Interviewer: What is the target, and where does the binder sit on it?

Designer: It is a DeoR-type helix-turn-helix domain protein from the archaeal family Methanosarcinaceae. The binder, a nanobody, is modelled against a surface made of strands, their neighbouring loops and part of a helix. All structures here are computed, and so is every verdict on whether an edit strengthens, weakens or maintains binding.

Interviewer: The target sequence is: MQIIERSRDLNLRQADILKSLLKEPDRYFSIAEIKGKYNVAYDTARNDMQYLAELDYIEQVKRGRSYLYRYMGVNR

The starting nanobody, our first reference, is: QVQLQESGGGLVQAGGSLRLSCAVSGSIVSSLDMDWYRQAPGKQRELVASLSRDGSTEYADSVKGRFTITRDNAKNTVYLQMNSLKPEDTAVYYCHAFEWLGEGGTYAYEYWGQGTQVTVSS

Numbering runs sequentially along each chain, with no antibody scheme, and every edit is in the binder. Is the Tyr107Gln mutant predicted to bind better than the reference, worse, or the same?

Designer: Much worse. Tyr107, in CDR3, rests against the target's Arg27 and Glu33, and with glutamine the model finds no reliable binding arrangement. The broad ring probably covers those long side chains in a way a slim amide cannot.

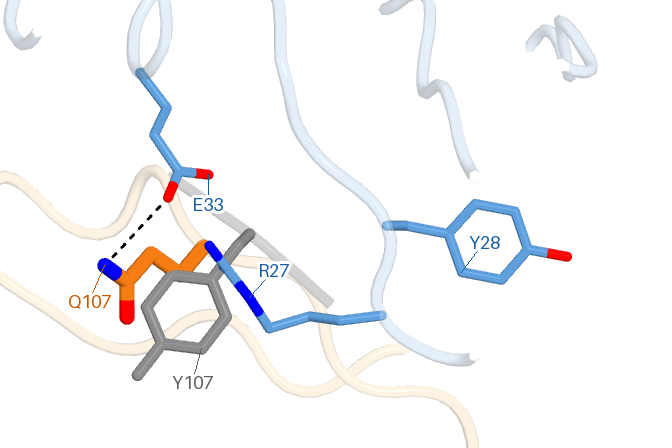
Tyr107Gln beside the target's Arg27, Tyr28 and Glu33, with the old side chain gray, the new one orange and target residues blue. Each close-up shows one of several predicted models, with close polar atoms joined by dashes; some don't hold up in repeat predictions, and the text doesn't count them.

Interviewer: Is predicted binding preserved, improved or reduced after Thr106Ser?

Designer: Reduced. Serine keeps this CDR3 position's hydrogen bonds to the target's Ser30 and adds contact with its Glu33, but the backbone of binder Met34 loses a hydrogen bond to target Arg63. Threonine's methyl may help steady the loop, though the local contacts don't explain the decline.

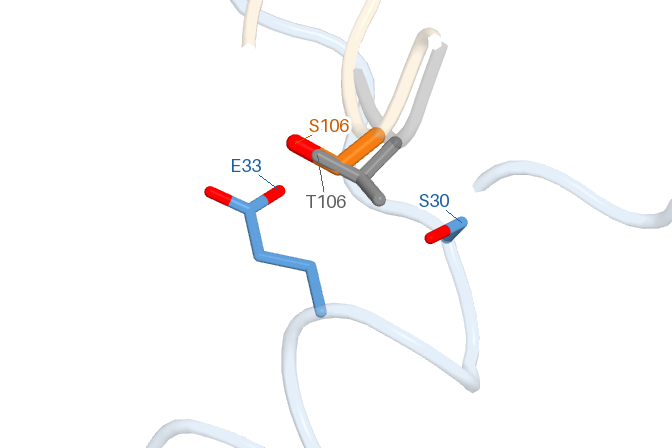
Thr106Ser with the target's Ser30 and Glu33.

Interviewer: Should the Asp35Glu mutant bind more tightly than the reference?

Designer: No, predicted binding is far weaker. Asp35, in CDR1, forms a salt bridge with the target's Arg63. Glutamate keeps the charge, yet the complex becomes uncertain, which suggests that one extra carbon misplaces the carboxylate.

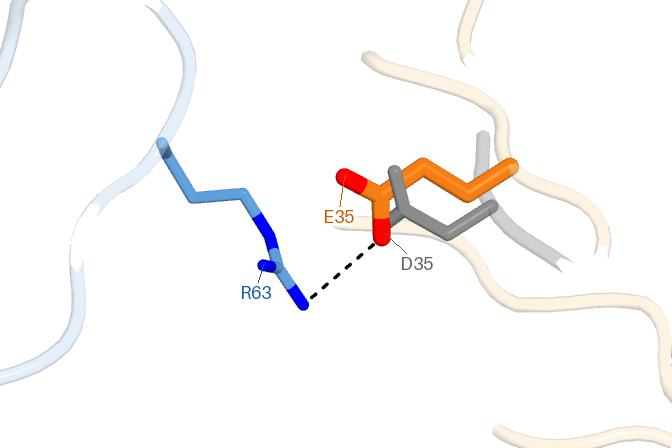
Asp35Glu with the target's Arg63.

Interviewer: Does computed binding rise after Asp33Gly/Asp35Glu?

Designer: No, it falls steeply, with no dependable placement. Both CDR1 aspartates lie against the target's Arg63, and glycine strips one side chain away. Since Asp35Glu is already damaging alone, this says little about glycine.

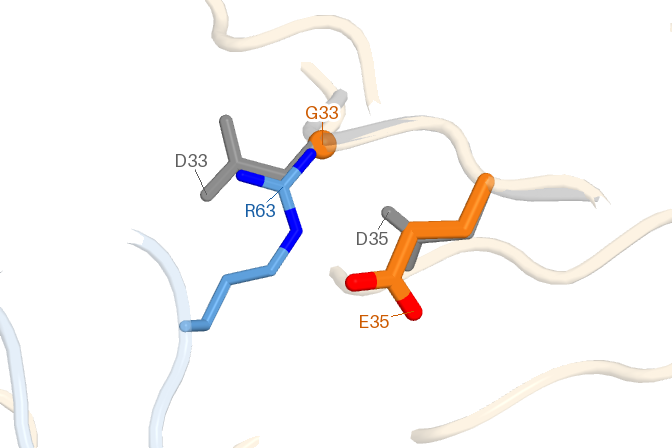
Asp33Gly/Asp35Glu laid onto the reference pose, with the target's Arg63.

Interviewer: Is Ala108Ile expected to be a poorer binder than the reference?

Designer: Yes, far poorer. Ala108, in CDR3, makes a backbone-to-backbone hydrogen bond with the target's Tyr28, and the mutant has no convincing fit. Where main chains come so close, there is probably little room for a larger side chain.

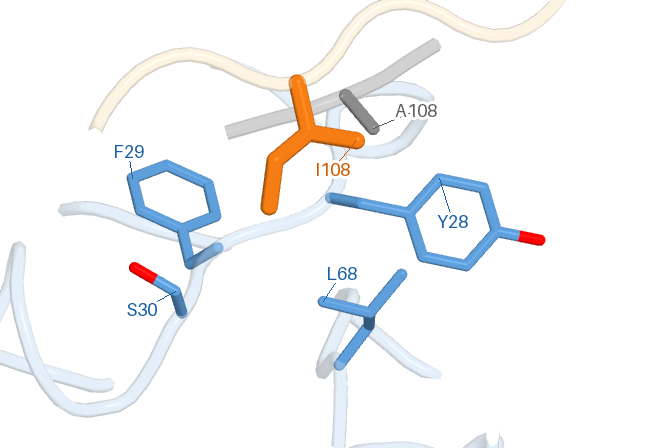
Ala108Ile among the target's Tyr28, Phe29, Ser30 and Leu68.

Interviewer: Does Glu110Val come out better, worse or the same in the predictions?

Designer: Much worse. Glu110, in CDR3, leans on the target's Tyr28, hydrogen-bonds to it and forms a salt bridge with its Arg70. Valine can supply neither polar interaction, which likely explains why the model cannot place the mutant with confidence.

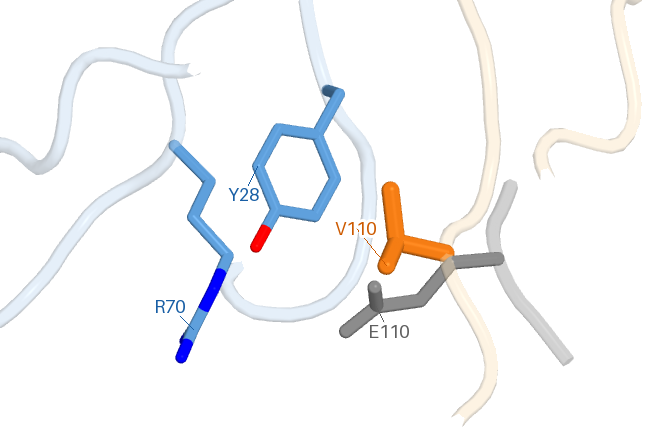
Glu110Val with the target's Tyr28 and Arg70.

Interviewer: Does Ser52Tyr preserve, improve or reduce modelled binding?

Designer: It improves it. In CDR2, serine's hydrogen bond to the target's Arg63 gives way to a ring lying against its Gly64, where the lack of a side chain leaves the backbone accessible. Binder Met34 and Leu51 lose their backbone hydrogen bonds to Arg63, but binder Asp33 gains a salt bridge with it and Trp100 now touches it. The trade appears worthwhile, and this mutant becomes the reference.

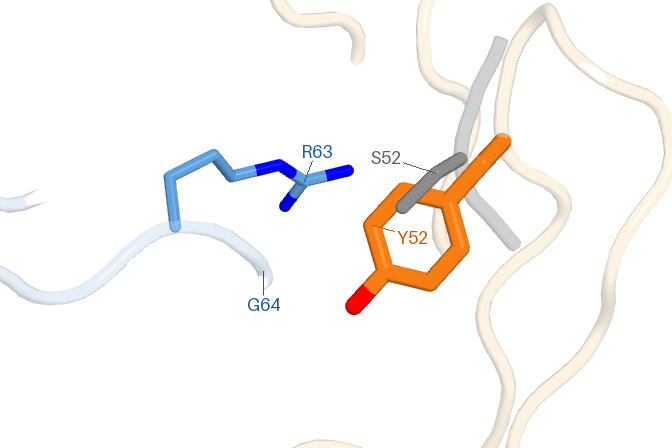
Ser52Tyr with the target's Arg63 and Gly64.

Interviewer: Is Phe98Gly/Glu110Asp predicted to bind more tightly than that new reference?

Designer: No, far more weakly, and its position is uncertain. Phe98, in CDR3, nestles against the target's Tyr28, Arg63 and Leu68, so glycine would leave a gap. Aspartate at 110 may fall short of the target's Tyr28 and Arg70. Either edit could be responsible.

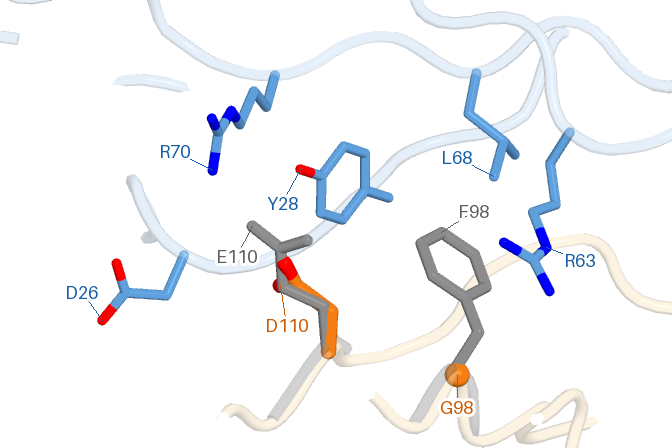
Phe98Gly/Glu110Asp laid onto the reference pose, with the target's Asp26, Tyr28, Arg63, Leu68 and Arg70.

Interviewer: Does predicted binding go up with Asp33Asn?

Designer: No, it drops sharply. Binder Asp33 now forms a salt bridge with the target's Arg63, and with asparagine no trustworthy complex emerges. The two side chains have nearly the same shape, so the missing charge is the likely cause.

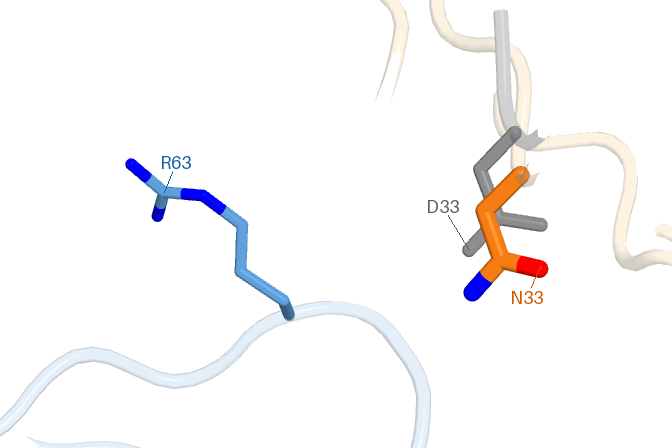
Asp33Asn with the target's Arg63.

Interviewer: Is the Asp35Gln/Tyr52Thr mutant a poorer binder in the model?

Designer: Yes, much poorer, with no settled arrangement. Glutamine removes a negative charge facing the target's Arg63, while threonine removes the ring against its Gly64. Both losses could matter, and this mutant cannot separate them.

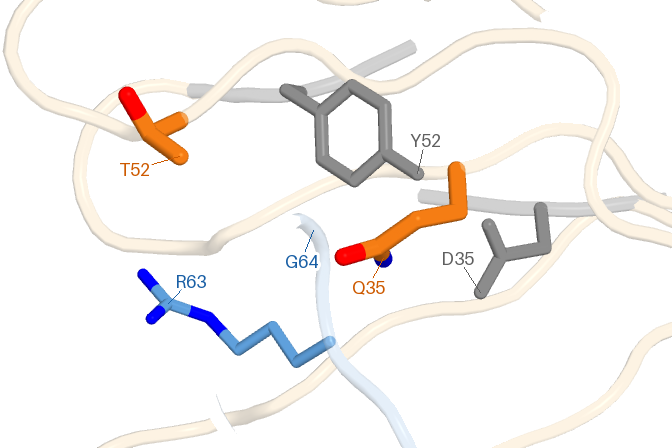
Asp35Gln/Tyr52Thr with the target's Arg63 and Gly64.

Interviewer: Is Tyr52Ile/Ala108Asp predicted to be better, worse or level with the reference?

Designer: Far worse, and it cannot be placed reliably. Isoleucine lacks the flat face that tyrosine offers the target's Gly64. Aspartate brings bulk and charge beside the backbone pairing with target Tyr28. That fits the idea of limited room at 108, without isolating it.

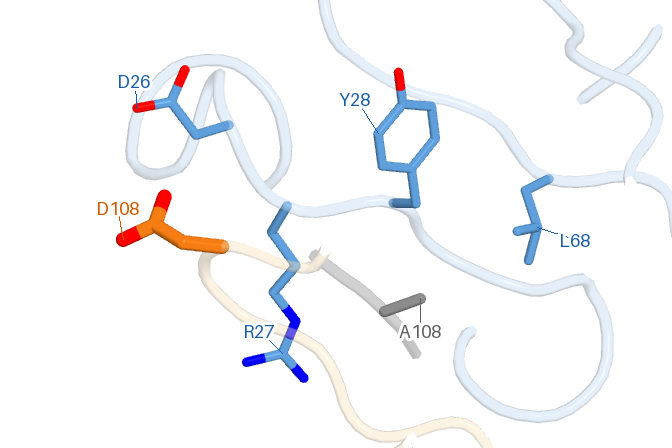
Ala108Asp, in the mutant laid onto the reference pose, with the target's Asp26, Arg27, Tyr28 and Leu68.

Interviewer: Is computed binding maintained, improved or reduced with Asp35Asn/His96Pro?

Designer: Greatly reduced, leaving the complex in doubt. Asparagine cannot form Asp35's salt bridge with the target's Arg63. His96, at the base of CDR3, only grazes that arginine, but proline could distort the backbone there. The share of each edit is unclear.

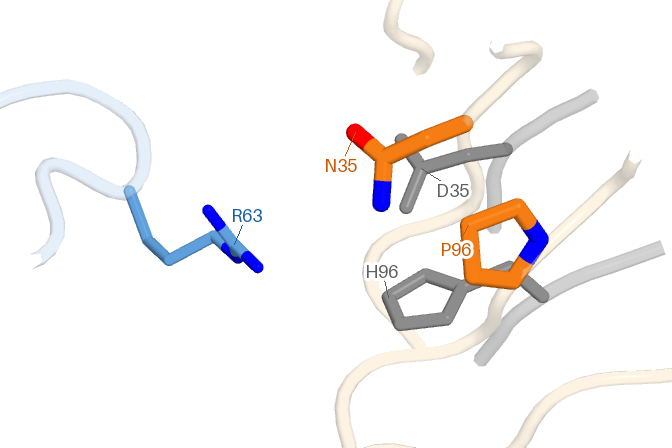
Asp35Asn/His96Pro with the target's Arg63.

Interviewer: Would Phe98Tyr/Thr106Ser bind more tightly than the reference?

Designer: No, it is predicted to bind far more weakly, with no clear fit. Tyrosine adds a hydroxyl where Phe98 meets the target's Tyr28, Arg63 and Leu68, possibly crowding them. But serine, replacing the threonine beside target Ser30 and Glu33, was already unfavorable in the starting design, so tyrosine cannot take all the blame.

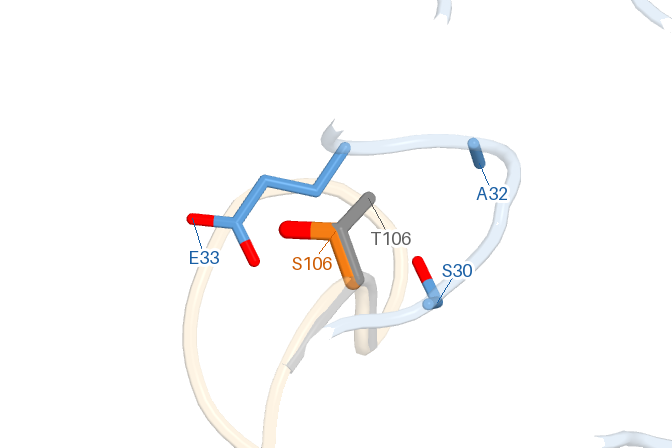
Thr106Ser with the target's Ser30, Ala32 and Glu33.

Interviewer: Does modelled binding increase after Asp33Tyr/Asp35Gln?

Designer: No, it falls a long way, and the placement is unreliable. Both CDR1 salt bridges to the target's Arg63 become impossible. Nothing suggests that a ring and an amide can stand in for the two charges.

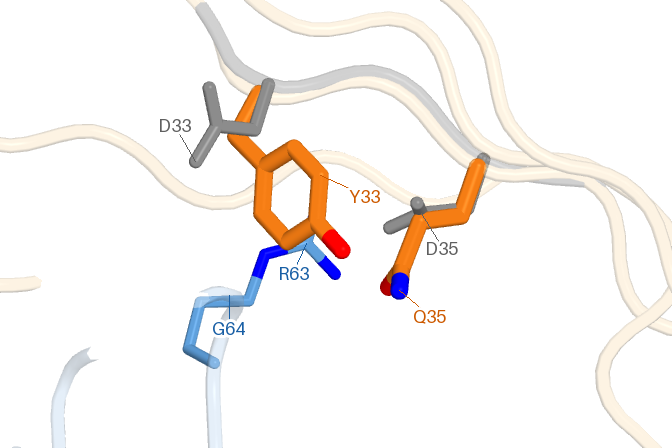
Asp33Tyr/Asp35Gln laid onto the reference pose, with the target's Arg63 and Gly64.

Interviewer: Is Leu101Tyr expected to make a poorer binder?

Designer: No, a roughly equivalent one. Neither side chain at this CDR3 position makes lasting contact with the target. Elsewhere, binder Tyr52 gains contact with target Arg63 and a hydrogen bond to the Gly64 backbone, while binder Trp100 leaves Arg63. The reference stays as it is.

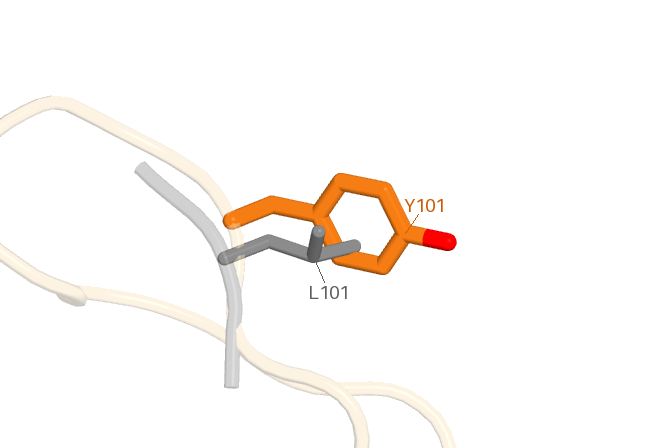
Leu101Tyr, with no target residue close enough to be drawn.

Interviewer: Is Asp35Asn on its own predicted to be better, worse or the same?

Designer: Much worse. Asp35's salt bridge to the target's Arg63 disappears, and asparagine makes no stable contact in its place. Binder Asp33 also loses its bridge, and Trp100 its contact with that arginine. Taken with Asp35Glu, this suggests that the arrangement needs both aspartate's charge and its short reach.

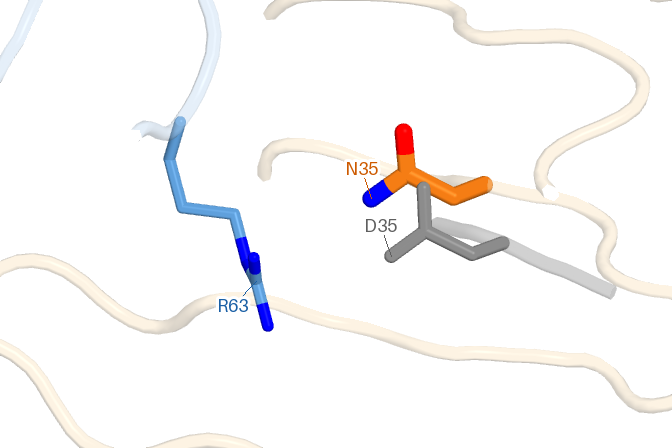
Asp35Asn with the target's Arg63.

Interviewer: Does Phe98Leu/Leu101Tyr preserve, improve or reduce predicted binding?

Designer: It improves it greatly, and this mutant becomes the reference. Leu98 still touches the target's Arg63 and Leu68 but no longer its Tyr28, while Tyr101 has no persistent target contact. Binder Asp33, Asp35 and Trp100 give up their interactions with Arg63. In exchange, framework Tyr37 hydrogen-bonds to the backbone of target Gly64, framework Leu47 rests against that glycine, and binder Tyr52 hydrogen-bonds to the backbone of target Arg65.

The smaller leucine may let the target's loop settle against the framework. Leu101Tyr alone changes little, which points to Phe98Leu, though that edit never appears by itself and the two might cooperate.

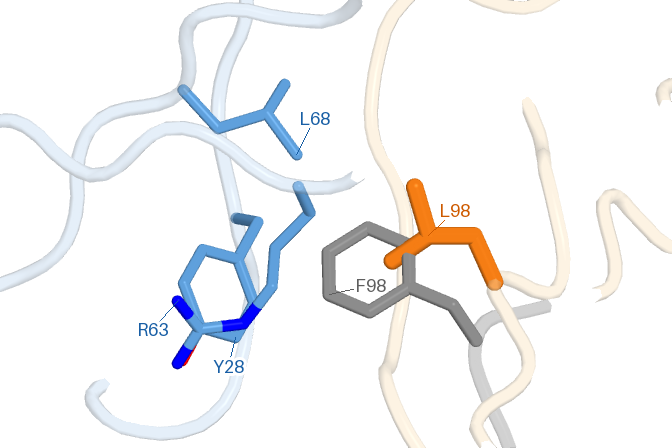
Phe98Leu with the target's Tyr28, Arg63 and Leu68.

Interviewer: Is Tyr52Gln/Tyr107Ala predicted to bind more tightly than this reference?

Designer: No, far more weakly, with no credible arrangement. The mutant loses two rings, Tyr52 against the target's Arg65 and Tyr107 against its Arg27 and Glu33. The cost of Tyr107Gln suggests that losing the latter could suffice, but the two effects are not separated.

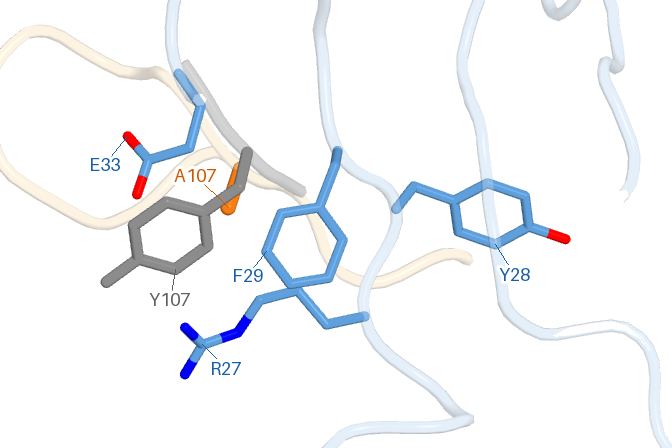
Tyr107Ala, in the mutant laid onto the reference pose, with the target's Arg27, Tyr28, Phe29 and Glu33.

Interviewer: Which design comes out best overall?

Designer: The one carrying Ser52Tyr/Phe98Leu/Leu101Tyr. It is predicted to bind far better than the starting nanobody, and its interface is modelled with confidence.

Its sequence is: QVQLQESGGGLVQAGGSLRLSCAVSGSIVSSLDMDWYRQAPGKQRELVASLYRDGSTEYADSVKGRFTITRDNAKNTVYLQMNSLKPEDTAVYYCHALEWYGEGGTYAYEYWGQGTQVTVSS

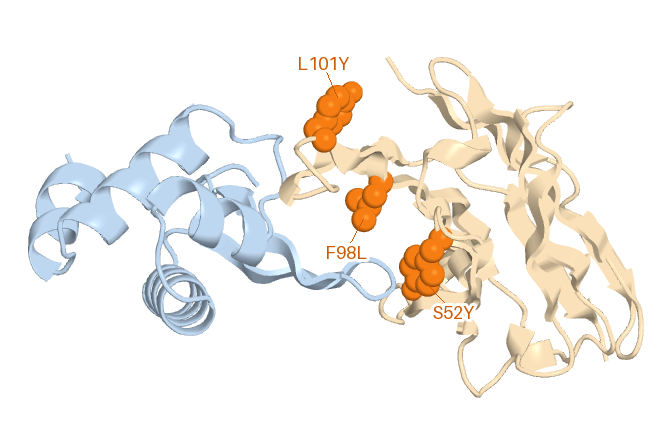
The whole final complex, with the target pale blue, the binder pale orange and side chains that differ from the start as orange spheres.

Interviewer: What does this target want from a binder?

Designer: The predictions favor a CDR3 that pairs its backbone with the target's Tyr28 and Ser30, using a small alanine at 108 and threonine rather than serine at 106. They favor a ring at 107 against the target's Arg27 and Glu33, with binder Tyr109 alongside on its Asp26 and Arg27. Position 110 suits glutamate, which hydrogen-bonds to target Tyr28 and, in the best design, forms its salt bridge with Arg63 instead of Arg70.

Around the target's Arg63 and Leu68, they favor a medium-sized hydrophobic leucine at 98, at least when paired with Tyr101. Binder His96 and Trp112 also lie against Arg63, and Trp100 against target Ser66 and Leu68. The target's Gly64 and Arg65 are best met by tyrosine at 52, supported by framework Tyr37 and Leu47, with binder Asp54 and Ser56 making polar contacts to Arg65.

The predictions argue against enlarging 108, putting a short hydrophobic residue at 110, or removing the rings at 52 and 107. Replacing binder Asp33 or Asp35 is also costly while they hold the target's Arg63. Those salt bridges are absent from the best design, however, and whether the two aspartates still matter there is untested.